# Mutations in a nanobody designed against a RelE/ParE family toxin

The target is a type II toxin-antitoxin system RelE/ParE family toxin from Euryarchaeota.

Target sequence: MSYRVKVHRRVEKFLKTIPKKEKERIKVLILSLENPYEVPHVRVKGEKGVYRARVGKYRILYSVFEEEGLVLVLKVDKRERVYG

Starting nanobody, numbered sequentially along the chain: EVQLVESGGGLVRAGGSLRLSCAASLRSPTLRPNVMGWFRQDPGKEREFVAAIDWSDSVTSYPDSVKGRFTISKDNARNAVYLQMNNLKPEDTAVYYCAVLVRIDPDGTLELYWGQGTQVTVSS

In silico complex, binder last:
């Protein structure tokens, strides 16, 4: 089953601040989130339905809404520690 | 609304070439492509990334399996992308799907759309 993918506006704002090649790699990952469980990921501790994938030093946070068949890409940040 | 129309698939002998086209029909002047690309899939297998091009800076991306043989290009006026596929191999046989992330919201929200796919078959 394919999921609809929506991307929060702050994600694009963040992507404008990073090198072009890394931005493109992250966008390619986002295109792949139609199949969110086939992308290498980890589950975010304490957050039901929230997952994290990585591209180089960047982390991509997204929620999967099973009943809606929807993936919402919430934010991208540079690798630090993940709280929450 | 966004519709993607793929064309250019077909049957070709190994070593040959094909050029795929994909045009995005954007019903509103506020809709703008953000990144457009191609994926491919054999029955019963996972979908494979093939090529992408960023709409604003034209940065391209390819996996090693097609690098040097496939070239993606775009036409901003037509909201279209093209995939030139050279030195085709039987392993390139698949349904090729066009995809686009489109800005659908003045706030910069993006949404992903897919085409219906076009068959490429490479014979020995």
């Amino acid at each position: 089953m394919s999921y609809r993918v929506k991307v929060h506006r702050r994600v694009e704002k963040f992507l404008k601040t990073i090198p072009k090649k890394e931005k493109e790699r992250i966008k390619v990952l986002i295109l792949s989130l139609e199949n969110p469980y086939e992308v290498p990921h980890v589950r975010v501790k304490g957050e039901k339905g929230v997952y994290r994938a990585r591209v180089g030093k960047y982390r991509i946070l997204y929620s999967v809404f099973e009943e809606e068949g929807l993936v919402l890409v919430l934010k991208v940040d540079k690798r630090e520690r993940v709280y929450g | 609304e966004v519709q993607l129309v793929e064309s250019g698939g077909g049957l070709v002998r190994a070593g040959g070439s094909l050029r795929l086209s994909c045009a995005a029909s954007l019903r509103s002047p506020t809709l703008r492509p953000n990144v457009m690309g191609w994926f491919r899939q054999d029955p019963g297998k996972e979908r494979e990334f093939v090529a992408a091009i960023d709409w604003s800076d034209s940065v391209t991306s390819y996996p090693d399996s097609v690098k040097g043989r496939f070239t993606i290009s775009k036409d901003n006026a037509r909201n279209a992308v093209y995939l030139q596929m050279n030195n085709l191999k039987p392993e390139d046989t698949a349904v090729y799907y066009c995809a686009v992330l489109v800005r659908i919201d003045p706030d910069g929200t993006l949404e992903l759309y897919w085409g219906q796919g076009t068959q490429v078959t490479v014979s020995s």

None of these binders has been made or assayed, so all structures and effects on binding are computed predictions.

Round 1. With the CDR3 mutation D107E, the nanobody is predicted to bind about as well as the starting design, which remains the reference. D107 rests against target R9, whereas the longer glutamate only grazes it. The negative charge is preserved, and the exact fit against this arginine appears to matter little.

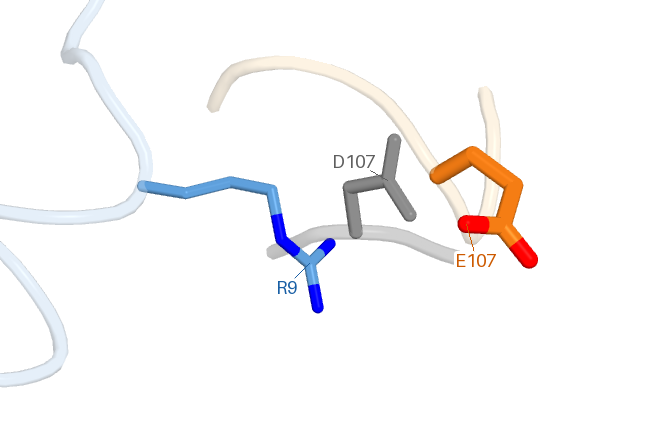
D107E beside target R9, with the old side chain in gray, the new one in orange and the target residue in blue. Only one of the repeated predictions is pictured each time, with dashes for its possible hydrogen bonds; some don't hold up in repeat predictions, and the text doesn't count them.

Round 2. N34K, in CDR1, is predicted to bind far worse than the reference. N34 hydrogen-bonds to target E12 and K27, and the lysine variant cannot be placed reliably on the target. A neutral amide can partner both an acid and a base, while lysine might suit E12 but repel K27 or overfill the space.

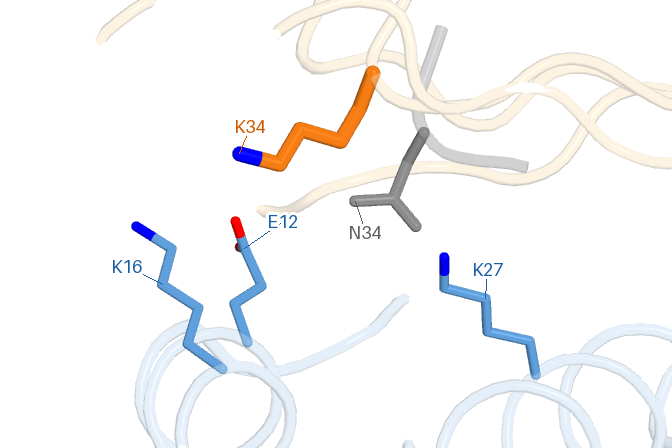
N34K with target E12, K16 and K27.

Round 3. The CDR3 mutation G108V makes predicted binding worse and is dropped. G108 lightly brushes target R9 and E12, and valine is similarly peripheral to target V7 and R9. Among other shifts, binder D107 leaves target R9 and binder L101 leaves target L31, suggesting that a branched residue disturbs a loop shape that glycine allows.

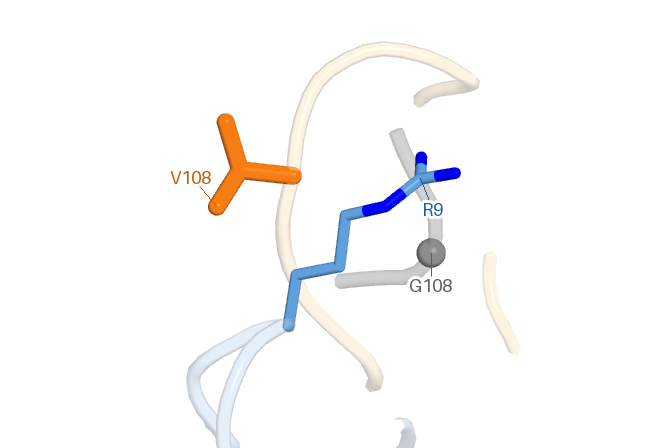
G108V near target R9, with the old binder laid onto the new pose.

Round 4. T30I/V35F, both in CDR1, is predicted to bind better and becomes the reference. Neither residue at position 30 keeps a steady contact with the target. V35 reaches only target K27, but phenylalanine spreads along the helix over E24, K27, V28 and L31, while binder R103 loses its salt bridge to target E12. The ring's broader coverage is the likelier source of the gain, although the mutations are not tried separately.

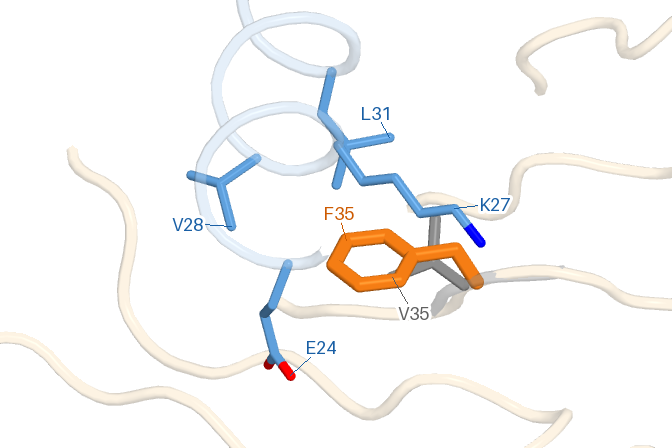
V35F with target E24, K27, V28 and L31.

Round 5. Combining CDR2 and CDR3 mutations in T60W/L110T gives a design predicted to bind far worse, with no dependable binding pose. In the reference, T60 only skims target E24, while L110 lies against target V7 and shares a backbone hydrogen bond with it. Threonine may weaken that nonpolar contact, or tryptophan may be too bulky, and the pair cannot distinguish these explanations.

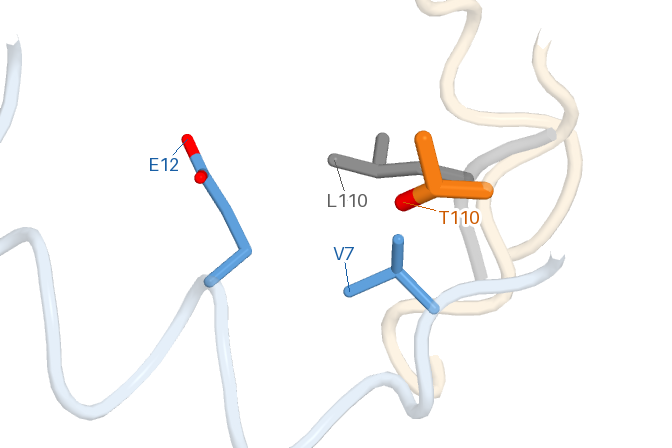
L110T with target V7 and E12, the variant laid onto the earlier design's pose.

Round 6. D54E, in CDR2, is predicted to bind worse. In the reference, D54 forms salt bridges with target K23 and K27. Glutamate keeps the bridge to K27 but merely touches K23, and it comes close to the like charge of target E12. The extra methylene seems to misplace the carboxylate, and a new bridge from binder D57 to target K20 does not compensate.

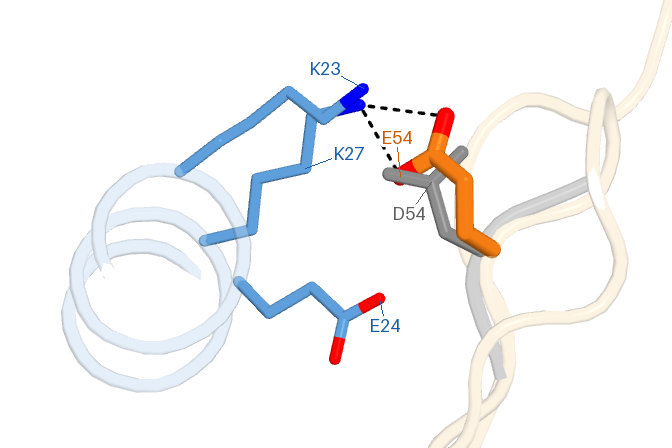
D54E with target K23, E24 and K27.

Round 7. Predicted binding is far worse with D57W, also in CDR2. D57 lies against target K20 and forms a salt bridge with K23, whereas tryptophan retains only the K20 contact. This lysine-rich stretch of the target apparently favors a negative charge over a large aromatic surface.

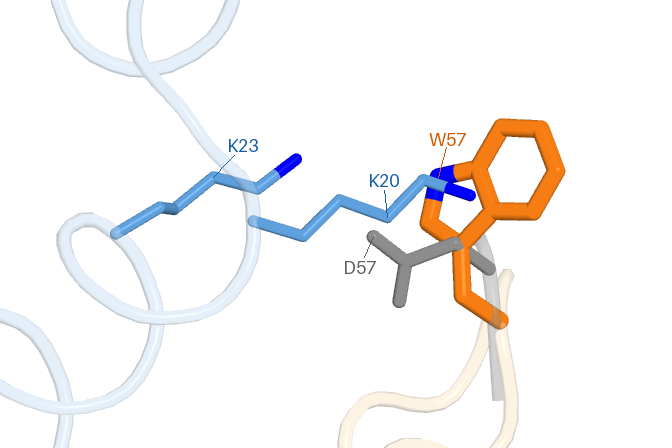
D57W with target K20 and K23.

Round 8. The N34Y variant is predicted to bind worse than the reference. Tyrosine leans on target E12 and K27 and still hydrogen-bonds to K27, but the asparagine's bond to E12 is gone. Binder R103 regains its bridge to E12, while binder D57 loses its bridge to target K23. Together with N34K, this suggests that the site prefers a compact amide.

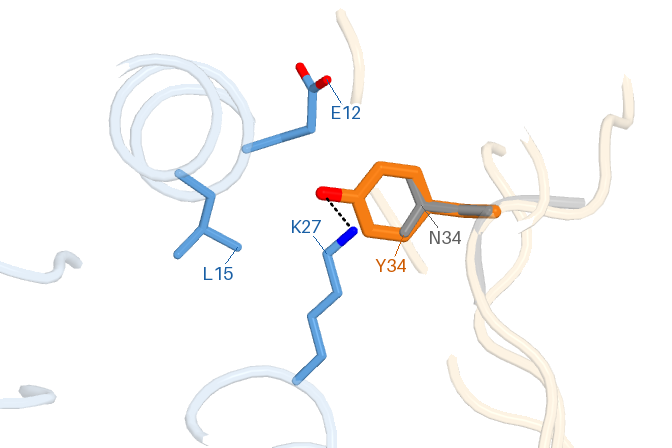
N34Y with target E12, L15 and K27.

Round 9. V59T, in CDR2, is predicted to bind better and joins T30I/V35F in the reference. Valine touches target K20 and E24, while threonine in this model keeps only the E24 contact, so the contacts do not explain the gain. A hydroxyl may simply suit these charged surroundings better than a methyl group. Binder E46 also leaves target E38, but it does so in the unfavorable rounds 6 to 8 as well.

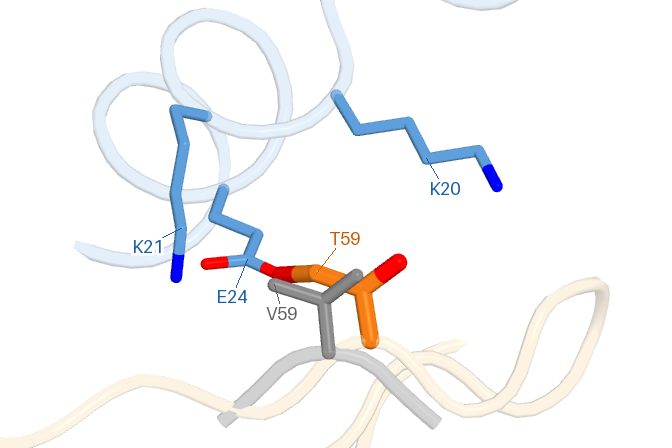
V59T with target K20, K21 and E24.

Round 10. For G108A/T109V in CDR3, the prediction is far worse binding. Both original residues sit at the fringe of target V7 and R9. Alanine makes no lasting contact, while valine settles against target K6 and V7. Binder R103 and L110 gain contacts with target E12, but binder N34 loses its hydrogen bond there and D107 leaves target R9. The loop seems to rearrange unfavorably, and either mutation could be responsible.

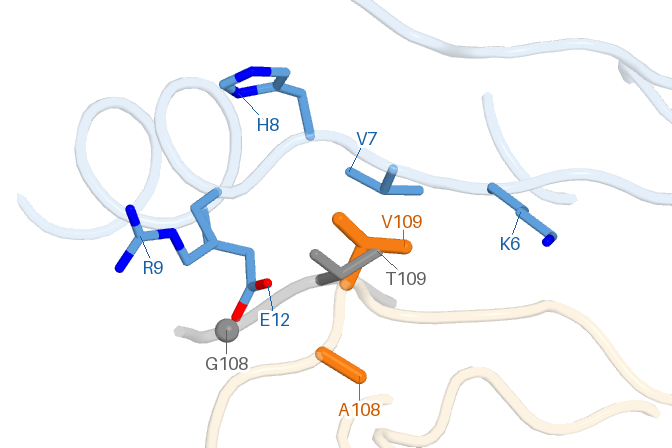
G108A/T109V with target K6, V7, H8, R9 and E12.

Round 11. The CDR2 pair D57E/S61A is predicted to bind worse. Glutamate preserves the aspartate's salt bridge to target K23 and adds one to K20. However, alanine nearly loses the serine's contact with target E24, and binder T59 also comes away from that residue. Loosening around E24 may outweigh the added charge pairing, though neither mutation is isolated.

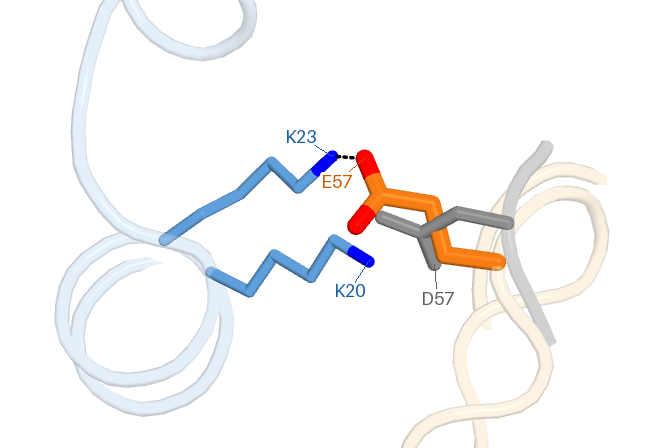
D57E with target K20 and K23.

Round 12. With G108R, the nanobody is predicted to bind far worse. Glycine grazes target V7 and R9, and arginine only grazes R9. Binder D107 again loses R9, while salt bridges appear from binder R103 to target E12 and from binder E111 to target K6. Every variant replacing G108 fares worse, and loosening the R9 contact is harmless in round 1, so a backbone requirement for glycine is a plausible common cause.

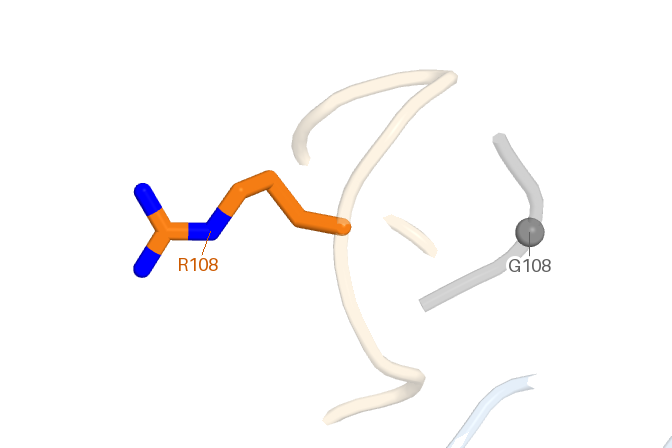
G108R, with the old binder laid onto the new pose and no target residue near enough to be drawn.

Round 13. A99I, at the base of CDR3, is predicted to bind far worse. A99 just reaches target L31, and the isoleucine variant yields no trustworthy pose from which to read new contacts. There is probably too little room here for a larger, branched side chain.

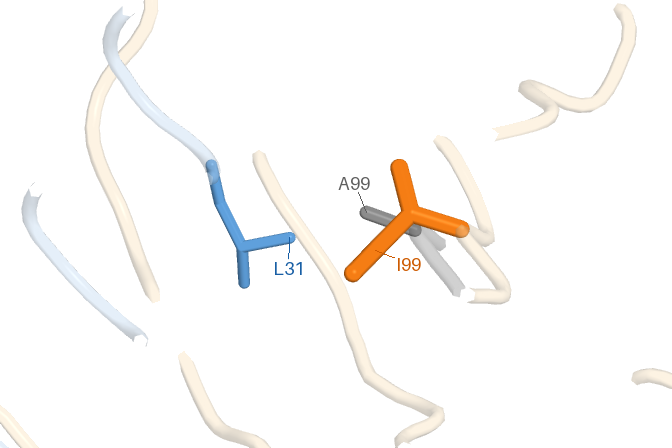
A99I with target L31.

Round 14. The CDR3 mutation L112A gives better predicted binding and is carried forward. Alanine gives up the leucine's packing against target V5 and L31 but keeps the backbone hydrogen bond to V5. Binder F39, A99 and L101 gain contacts with target V28, L31 and K27, respectively, and binder T59 now hydrogen-bonds to target E24 and rests against K20. Removing bulk may let the neighboring residues seat more closely on the helix.

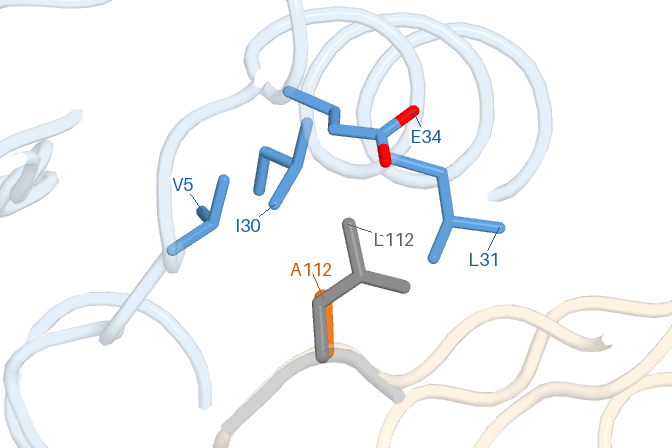
L112A with target V5, I30, L31 and E34.

Round 15. N34R/T59L is predicted to bind far worse than the updated reference. Arginine forms a salt bridge with target E12 in place of the asparagine's hydrogen bonds to E12 and K27. Leucine touches target K20 and E24 but cannot supply the threonine's hydrogen bond. Binder D54 also loses its bridge to target K23, though R103 regains target E12. The result fits the earlier preferences at both positions without showing which mutation costs more.

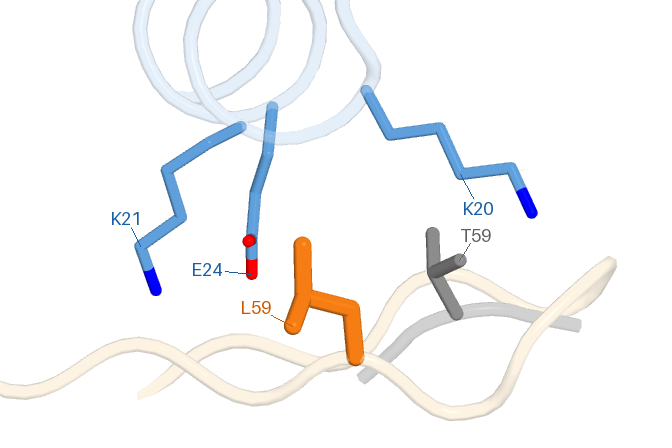
T59L with target K20, K21 and E24.

Round 16. L101G, in CDR3, leaves the design predicted to bind far worse. L101 nestles against target K27, I30 and L31, and with glycine no reliable arrangement of the complex emerges. Removing the side chain probably opens a gap in the hydrophobic center of the interface and may also loosen the loop.

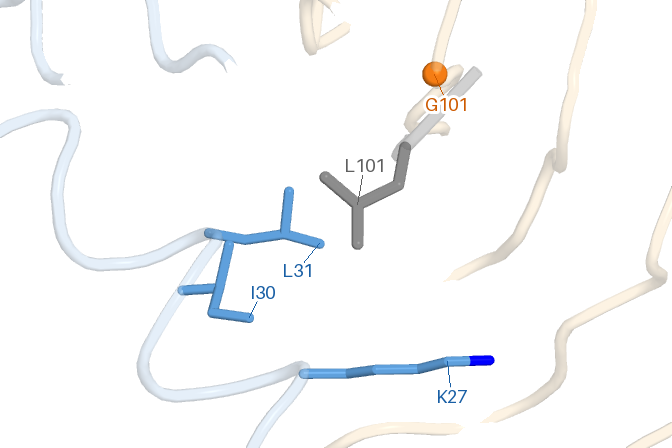
L101G with target K27, I30 and L31.

The best design is the reference from round 14, which carries T30I/V35F/V59T/L112A. It is predicted to bind far better than the starting nanobody, and its interface is modelled with confidence.

Final sequence: EVQLVESGGGLVRAGGSLRLSCAASLRSPILRPNFMGWFRQDPGKEREFVAAIDWSDSTTSYPDSVKGRFTISKDNARNAVYLQMNNLKPEDTAVYYCAVLVRIDPDGTLEAYWGQGTQVTVSS

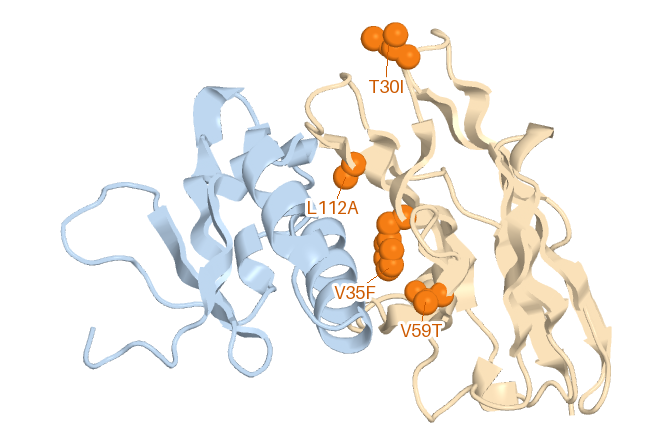
The whole final complex, with the target in pale blue, the binder in pale orange and the side chains that differ from the start as orange spheres.

The predictions favor a binder that covers the target helix around K27, V28, I30 and L31 with closely fitted nonpolar side chains. Binder F35 and L101 provide this surface together with framework residues F39, F49 and W114. Size preferences are local: phenylalanine appears to suit position 35, although it arrives together with I30, and leucine is far preferable to glycine at 101, whereas alanine outperforms isoleucine at 99 and leucine at 112. Alongside this patch, the backbone at binder positions 110 and 112 pairs with the target strand at V7 and V5, and glycine is favored at nearby position 108.

Around that center, the predictions favor short polar side chains. Binder N34 spans target E12 and K27, aspartates at 54 and 57 meet the target lysines K20, K23 and K27, and the hydroxyls of T59 and S61 engage target E24. Binder R47 pairs with target E34, though it is never varied, and either acid serves at position 107 near target R9. The changes to avoid are long or bulky residues at 34, a longer acid at 54, tryptophan in place of the acid at 57, added bulk at 99 or 108, and loss of the side chain at 101. An extra salt bridge is not enough by itself, since several variants gain one and are still predicted to bind worse.